Scientist: The target is a Cro/Cl family transcriptional regulator: MDLRTYLDAERGRLVKLAAAIGAHASDLSAWANKKRPVPIPFGWPIERETDGQVRRVDLFSADVIPDIWPELAQRKETA

The starting antibody Fv, with its heavy (H:) and light (L:) chains each numbered sequentially, is: VH: QVQLQQSGPDVVRPGVSVKISCKGSGYTFTRYLMHWVKQSHAKSLEWIGVIRPRDGKTKYNQKFKGKAAITVDKSSSTAYLELARLTSEDSAIYYCASINLKDFEVYWGQGTSVTVSS VL: DIVLTQSPATLSVTPGDSVSLSCRASQTIGMYLHWYQQKSHESPRLLIKYARMLASGIPSRFSGSGSGTDFTLSINSVETEDFGMYFCQQSRNRPWTFGAGTKLELK

A model of the two together, with the target as the first chain:
Amino acid sequence: MDLRTYLDAERGRLVKLAAAIGAHASDLSAWANKKRPVPIPFGWPIERETDGQVRRVDLFSADVIPDIWPELAQRKETA
Amino acid sequence: QVQLQQSGPDVVRPGVSVKISCKGSGYTFTRYLMHWVKQSHAKSLEWIGVIRPRDGKTKYNQKFKGKAAITVDKSSSTAYLELARLTSEDSAIYYCASINLKDFEVYWGQGTSVTVSS
Amino acid sequence: DIVLTQSPATLSVTPGDSVSLSCRASQTIGMYLHWYQQKSHESPRLLIKYARMLASGIPSRFSGSGSGTDFTLSINSVETEDFGMYFCQQSRNRPWTFGAGTKLELK
């Protein structure tokens, strides 16, 4: 699911997720509202700390994923 | 121990080409993108372009299209920068930099000096 | 192309001083701003990545702040090994671009 949808699903998720990934809550809100892009180093932490509900493919465009996480391209090939 | 070893300095005449090598060791070569950077003066850094070693896909700074060609030999973990039709404006130090985008880990080569003299 | 404007061009300090170096982008780049140190005859060394994250092996006296267009590198209590050039670099858009640098020198 997209990041905004995840954060809106339950009260307090913004502050909790921001603390868990080491980001300011205002930055995480700006990322969720697409005011500013998610920094690449937060991609995996967001996926991890949302238990896979917000995936890296939900945060970044398909054309950059193979450059950042080539293992995701390899997993698709094995299907 | 990660190392990027670049080829030695070149002194060349105007109008010729030069090919700089950058050999990586101590890391998985295909998991990093290889960038090239020009430094004409101690203060002036310019991004030339990038190659993805897995498939050789390149992106160039428009300023360097027609001047620079980036290639890779992944079997030897070596990237190359070729500079064509050199002029005095091409005299610079050229760096390779291997960058892991997911963590922004950056390893730099030692630099290769290219001097174009008449 | 995104222009990065660094100020001041030169900063003369005494060891023990605390300093701030500015980098301003011509358009928003989010947190896609990185800081490098370069000493004479050496390759650049990554200090700060993504505006605020300390790179591996970098002393905690270095810190970064900002997002969007205005960014700051801070050095708390400058040491003699800190003198040299400091560059900002953006990775939001291709081509990647660098600032012209700030020279940190002994007063």

Colleague: Every structure and binding outcome here comes from computation rather than measurement.

Scientist: Which way does affinity move with H:R54Q, in CDR-H2?

Colleague: Sharply upward, in the prediction. H:Arg54 only grazes target Pro70 and Gln74, whereas the shorter, neutral glutamine rests against Gln74 and hydrogen-bonds to it. H:Arg52 also gains contact with target Pro66. These gains seem to outweigh L:Tyr32 losing its hold on target Pro37 and Val38. This candidate becomes the best design so far.

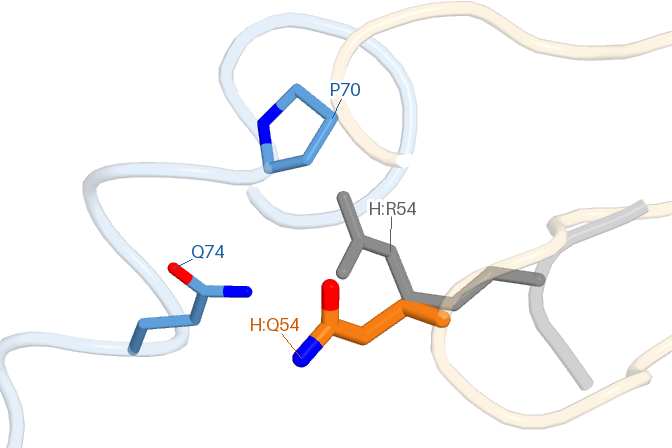
H:R54Q is shown with the old side chain in gray, the new one in orange, and target Pro70 and Gln74 in blue. Each close-up shows one of several predicted models, with close polar atoms joined by dashes; only those that persist from model to model count as bonds in the text.

Scientist: Is H:N100R, in CDR-H3, favourable or unfavourable for binding?

Colleague: Favourable, as modelled. Neither the asparagine nor the arginine keeps a stable contact with the target, so the contacts don't explain the gain. The replacement is carried forward alongside H:R54Q.

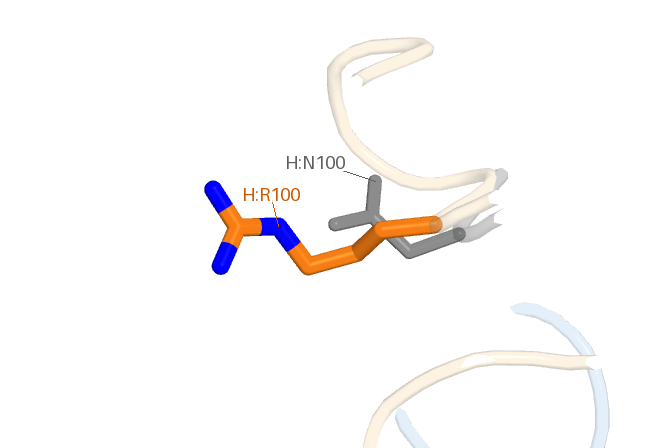
H:N100R is shown with no target residue near enough to draw.

Scientist: What's the likely effect of L:M53Y, in CDR-L2?

Colleague: A predicted loss in binding. L:Met53 lies against target Pro41, while the tyrosine meets Phe42 instead. L:Met31 also loses Pro41, and L:Tyr32 moves its hydrogen bond from the backbone of target Ile40 to that of Val38. A flexible methionine may fit beside the proline more easily than a rigid ring, and it stays.

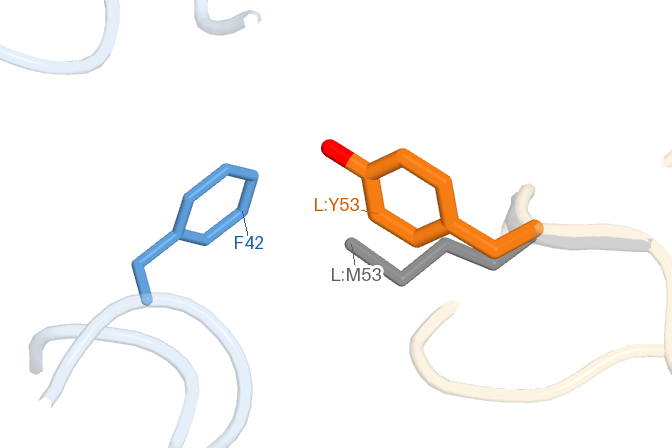
L:M53Y is shown beside target Phe42, with the old binder laid onto the new pose.

Scientist: Does H:Q54E+L:Y50F bind more tightly than the best design so far?

Colleague: No, it is predicted to bind far less tightly. H:Glu54 still touches target Gln74, but brings a negative charge. In CDR-L2, L:Tyr50 covers target Ile40 and Pro41, while phenylalanine, lacking the hydroxyl, keeps only Pro41. Either replacement could be responsible, and neither is kept.

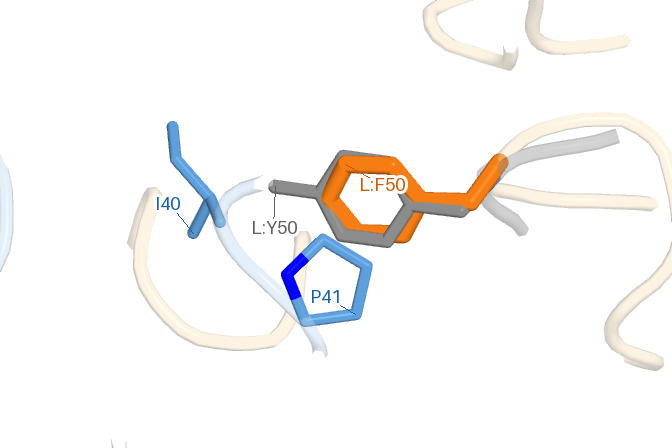
L:Y50F is shown with target Ile40 and Pro41.

Scientist: Does H:R52S, in CDR-H2, make this a better binder?

Colleague: No, a much worse one, by the prediction. H:Arg52 leans on target Pro66 and forms a salt bridge with Asp67, in a helical stretch. Serine holds neither, and the light chain's contacts rearrange too. The position appears to need arginine's reach and positive charge, so arginine remains.

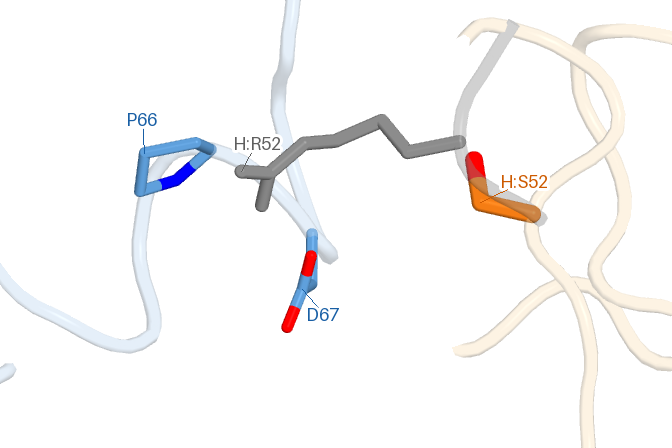
H:R52S is shown with target Pro66 and Asp67.

Scientist: Where does affinity go with H:T30K+L:Y50I?

Colleague: Steeply downward, as computed. In CDR-H1, threonine and lysine alike only brush target Pro70. L:Ile50 keeps target Pro41 but loses Ile40, while L:Met31 and L:Met53 lose their contacts with the target's prolines. That suggests a branched side chain cannot stand in for the broad tyrosine ring, though the pair doesn't isolate the cause. Both are dropped.

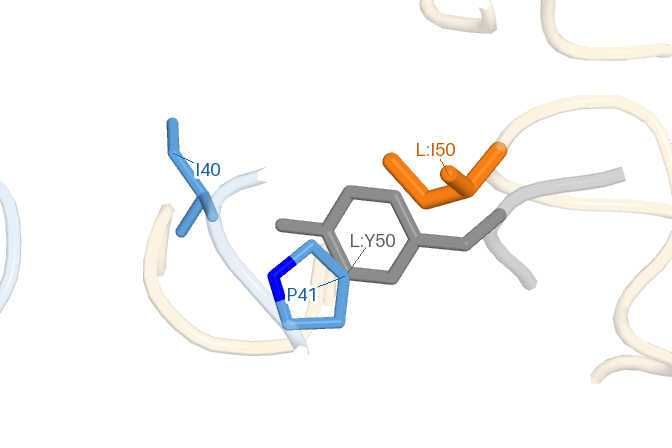
L:Y50I is shown with target Ile40 and Pro41.

Scientist: Tell me whether H:K102P, in CDR-H3, is favourable or unfavourable.

Colleague: Strongly unfavourable for predicted binding. H:Lys102 lies against Trp69, in a loop of the target. With proline, the antibody has no reliable placement, so there are no new contacts to interpret. Proline removes the long side chain and restricts the backbone, and either might unsettle CDR-H3. The candidate is set aside.

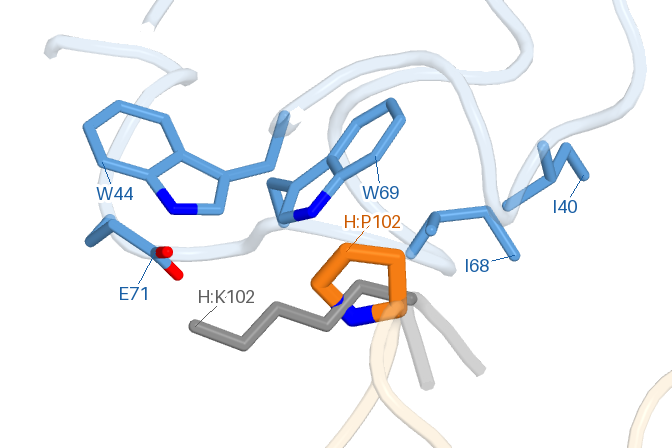
H:K102P is shown with target Ile40, Trp44, Ile68, Trp69 and Glu71.

Scientist: What should we expect from L:Y32F, in CDR-L1?

Colleague: A large loss in modelled binding. L:Tyr32 touches target Ile40 and hydrogen-bonds to its backbone. Phenylalanine still touches Ile40 and adds Pro37, but the hydrogen bond is gone, and L:Met31 loses target Pro41. The two side chains differ only by a hydroxyl, which probably anchors this loop. Tyrosine stays.

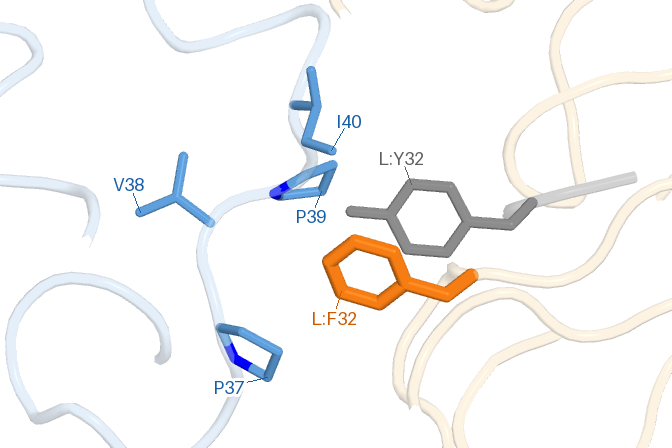
L:Y32F is shown with target Pro37, Val38, Pro39 and Ile40.

Scientist: Is the binder any better with H:L33K, in CDR-H1?

Colleague: No, it is predicted to be far worse. H:Leu33 sits against target Asp67, and with lysine the complex cannot be modelled with confidence. A nearby acid doesn't guarantee a salt bridge. Asp67 already pairs with H:Arg52, and another positive charge may be hard to accommodate here. Leucine is retained.

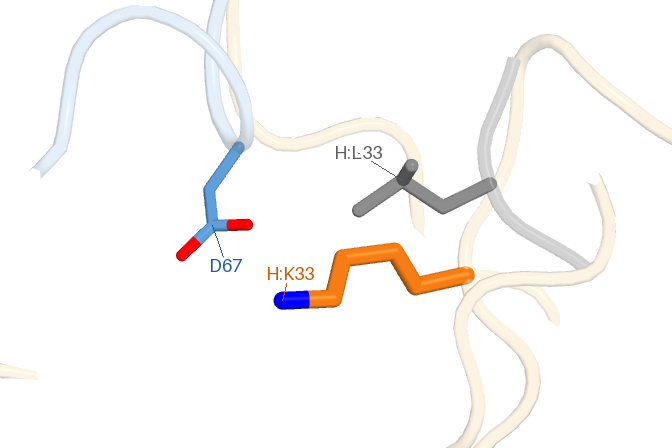
H:L33K is shown with target Asp67.

Scientist: In which direction does H:L101M+L:Y32W move affinity?

Colleague: Far downward, according to the prediction. In the best design so far, H:Leu101 of CDR-H3 contacts target Asp67 and Ile68, and L:Tyr32 holds target Ile40. The candidate alters both patches and has no dependable pose, so the loss cannot be divided between the replacements. Neither goes forward.

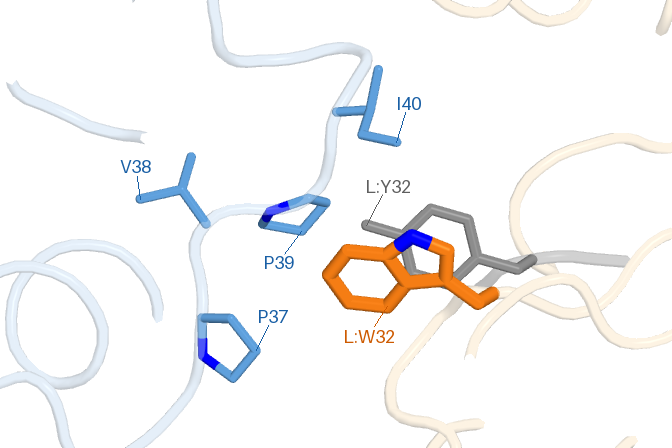
L:Y32W is shown with target Pro37, Val38, Pro39 and Ile40.

Scientist: Is H:K102E+H:D103T, both in CDR-H3, favourable or unfavourable?

Colleague: Favourable for computed binding. H:Glu102 keeps the lysine's contact with target Trp69 and adds a hydrogen bond, for which a carboxylate is a good acceptor. Neither H:Asp103 nor H:Thr103 engages the target consistently. H:Arg100 now forms a salt bridge with target Glu71, perhaps because the charges around it have changed. The credit belongs to the pair, and this becomes the best design so far.

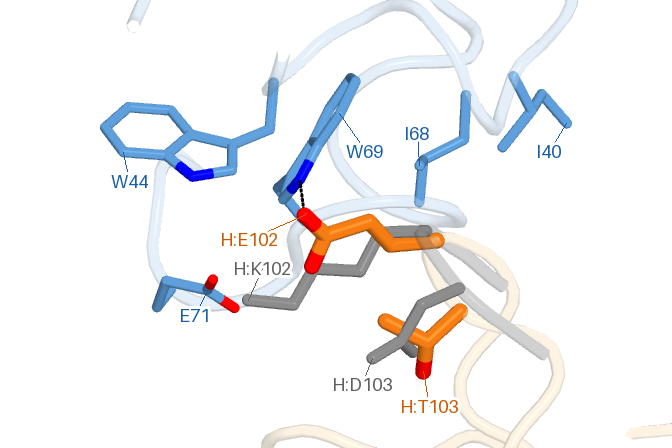
H:K102E+H:D103T is shown with target Ile40, Trp44, Ile68, Trp69 and Glu71.

Scientist: What is H:L101F likely to do?

Colleague: It is expected to weaken binding. Phenylalanine keeps the leucine's contacts with target Asp67 and Ile68 and also reaches Ile40, but L:Tyr50 loses Ile40. The larger ring may be displacing a useful neighbour on the light chain. Leucine stays.

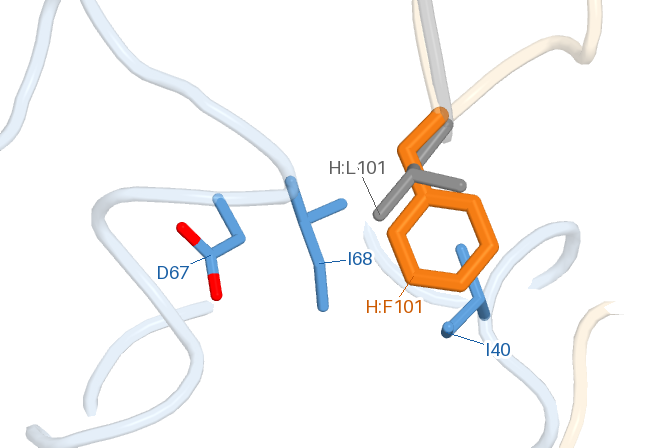
H:L101F is shown with target Ile40, Asp67 and Ile68.

Scientist: With the revised CDR-H3 in place, does H:L33K bind more tightly than the best design so far?

Colleague: No, far less tightly, as modelled. The leucine's contact with target Asp67 disappears, the lysine finds no lasting partner, and the antibody sits differently on the target. The same outcome in two backgrounds suggests that this spot suits a compact nonpolar side chain better than a long charged one. Leucine is kept again.

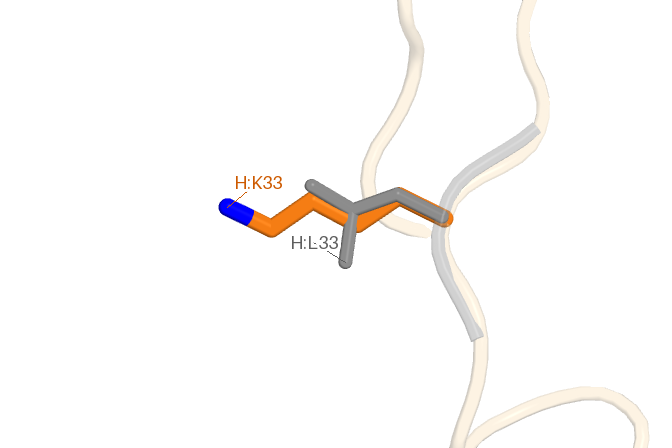
H:L33K is shown with the old binder laid onto the new pose and no target residue near enough to draw.

Scientist: Does H:E102Y+L:M53F make a better binder?

Colleague: No, the prediction is a much worse one. It replaces the glutamate that hydrogen-bonds to target Trp69 and the methionine beside target Pro41, and no trustworthy arrangement emerges. The rings may be too bulky, which would agree with L:M53Y, but neither can be blamed alone. Both are discarded.

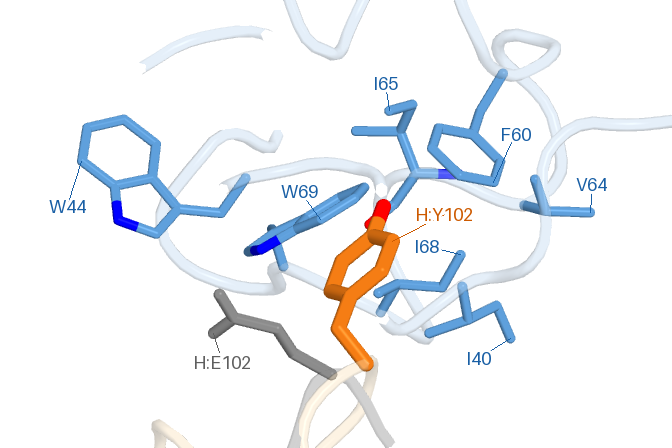
H:E102Y is shown laid onto the earlier design's pose, among target residues including Ile40, Trp44, Ile68 and Trp69.

Scientist: Which way does affinity move with H:R100F?

Colleague: Downward, in the model. The salt bridge from H:Arg100 to target Glu71 is lost, and the uncharged ring makes no persistent contact in its place. The pose shifts, with H:Arg31 losing target Glu71 and L:Tyr50 losing target Ile40. New contacts elsewhere apparently don't compensate, so arginine remains.

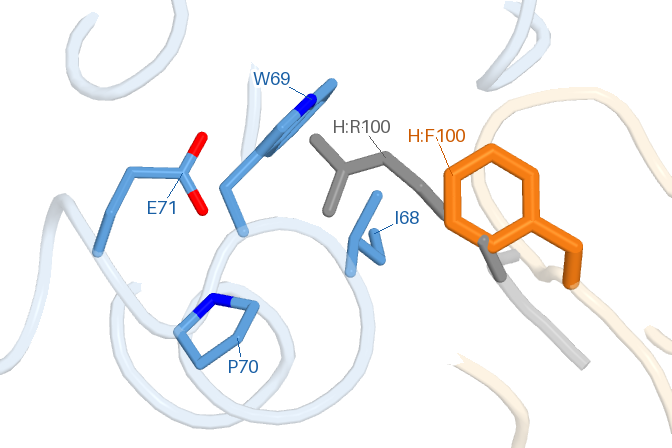
H:R100F is shown with target Ile68, Trp69, Pro70 and Glu71.

Scientist: Is L:Y32W on its own favourable or unfavourable?

Colleague: Very unfavourable for predicted binding. Tryptophan spreads over target Pro37, Pro39 and Ile40, but lacks the tyrosine's hydrogen bond to the Ile40 backbone, and L:Met31 loses target Pro41. As with phenylalanine, wider nonpolar contact seems a poor substitute for a well-placed hydroxyl. Tyrosine is retained.

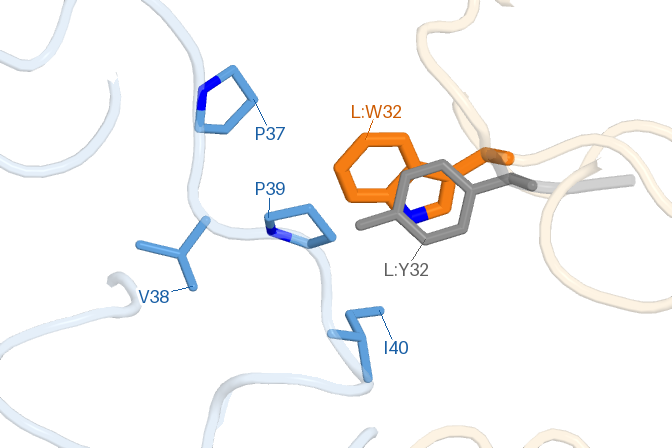
L:Y32W is shown beside target Pro37, Val38, Pro39 and Ile40.

Scientist: What's the likely effect of H:R100N, which restores the starting residue?

Colleague: A large predicted loss in binding. Asparagine only skims target Ile68 and cannot form the salt bridge to Glu71. As with H:R100F, H:Arg31 loses target Glu71 and L:Tyr50 loses target Ile40. The bridge probably helps, but it can't be the whole explanation, since arginine is also favoured in the earlier background, where no bridge appears. Arginine stays.

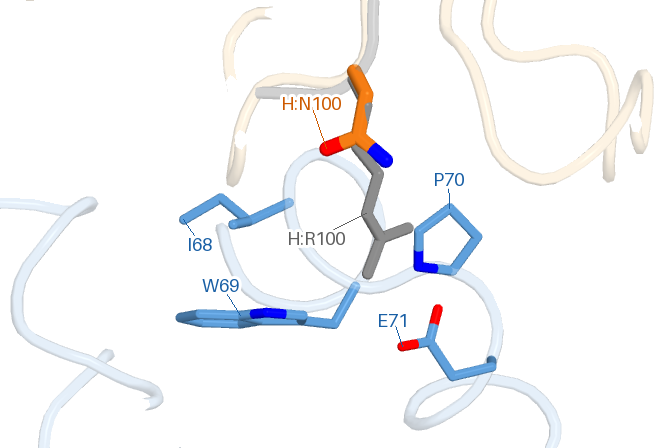
H:R100N is shown with target Ile68, Trp69, Pro70 and Glu71.

Scientist: Which design is best overall?

Colleague: The one carrying H:R54Q+H:N100R+H:K102E+H:D103T. It is predicted to bind far better than the start, and its interface is modelled with confidence: VH: QVQLQQSGPDVVRPGVSVKISCKGSGYTFTRYLMHWVKQSHAKSLEWIGVIRPQDGKTKYNQKFKGKAAITVDKSSSTAYLELARLTSEDSAIYYCASIRLETFEVYWGQGTSVTVSS VL: DIVLTQSPATLSVTPGDSVSLSCRASQTIGMYLHWYQQKSHESPRLLIKYARMLASGIPSRFSGSGSGTDFTLSINSVETEDFGMYFCQQSRNRPWTFGAGTKLELK

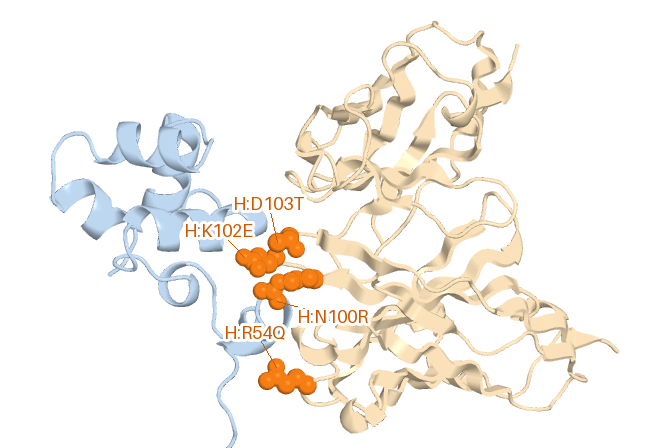
The whole final complex is shown with the target in pale blue, the binder in pale orange, and the side chains that differ from the start as orange spheres.

Scientist: So what does this target want from a binder?

Colleague: Along target Pro66 to Glu71, the predictions favour long, positive side chains for the acids: H:Arg52 and L:Arg94 pair with Asp67, and H:Arg100 with Glu71. Beside them they favour moderate nonpolar ones, with H:Leu33 against Asp67 and H:Leu101 against Asp67 and Ile68. Polar groups complete the patch. H:Glu102, introduced together with H:Thr103, hydrogen-bonds to target Trp69, and H:Gln54 bonds to the backbone of target Pro70 in the final model.

Along target Pro39 to Pro41, they favour L:Tyr32 with its hydrogen bond to the Ile40 backbone, and close packing from L:Met31, L:Tyr50 and L:Met53. The case for L:Met31 and L:Arg94 rests on contacts alone, and L:Tyr50 is only ever replaced as part of a pair.

The predictions argue against lysine in place of H:Leu33, proline in place of H:Glu102, aromatic rings in place of H:Leu101 or L:Met53, and giving up H:Arg52, H:Arg100 or the hydroxyl of L:Tyr32.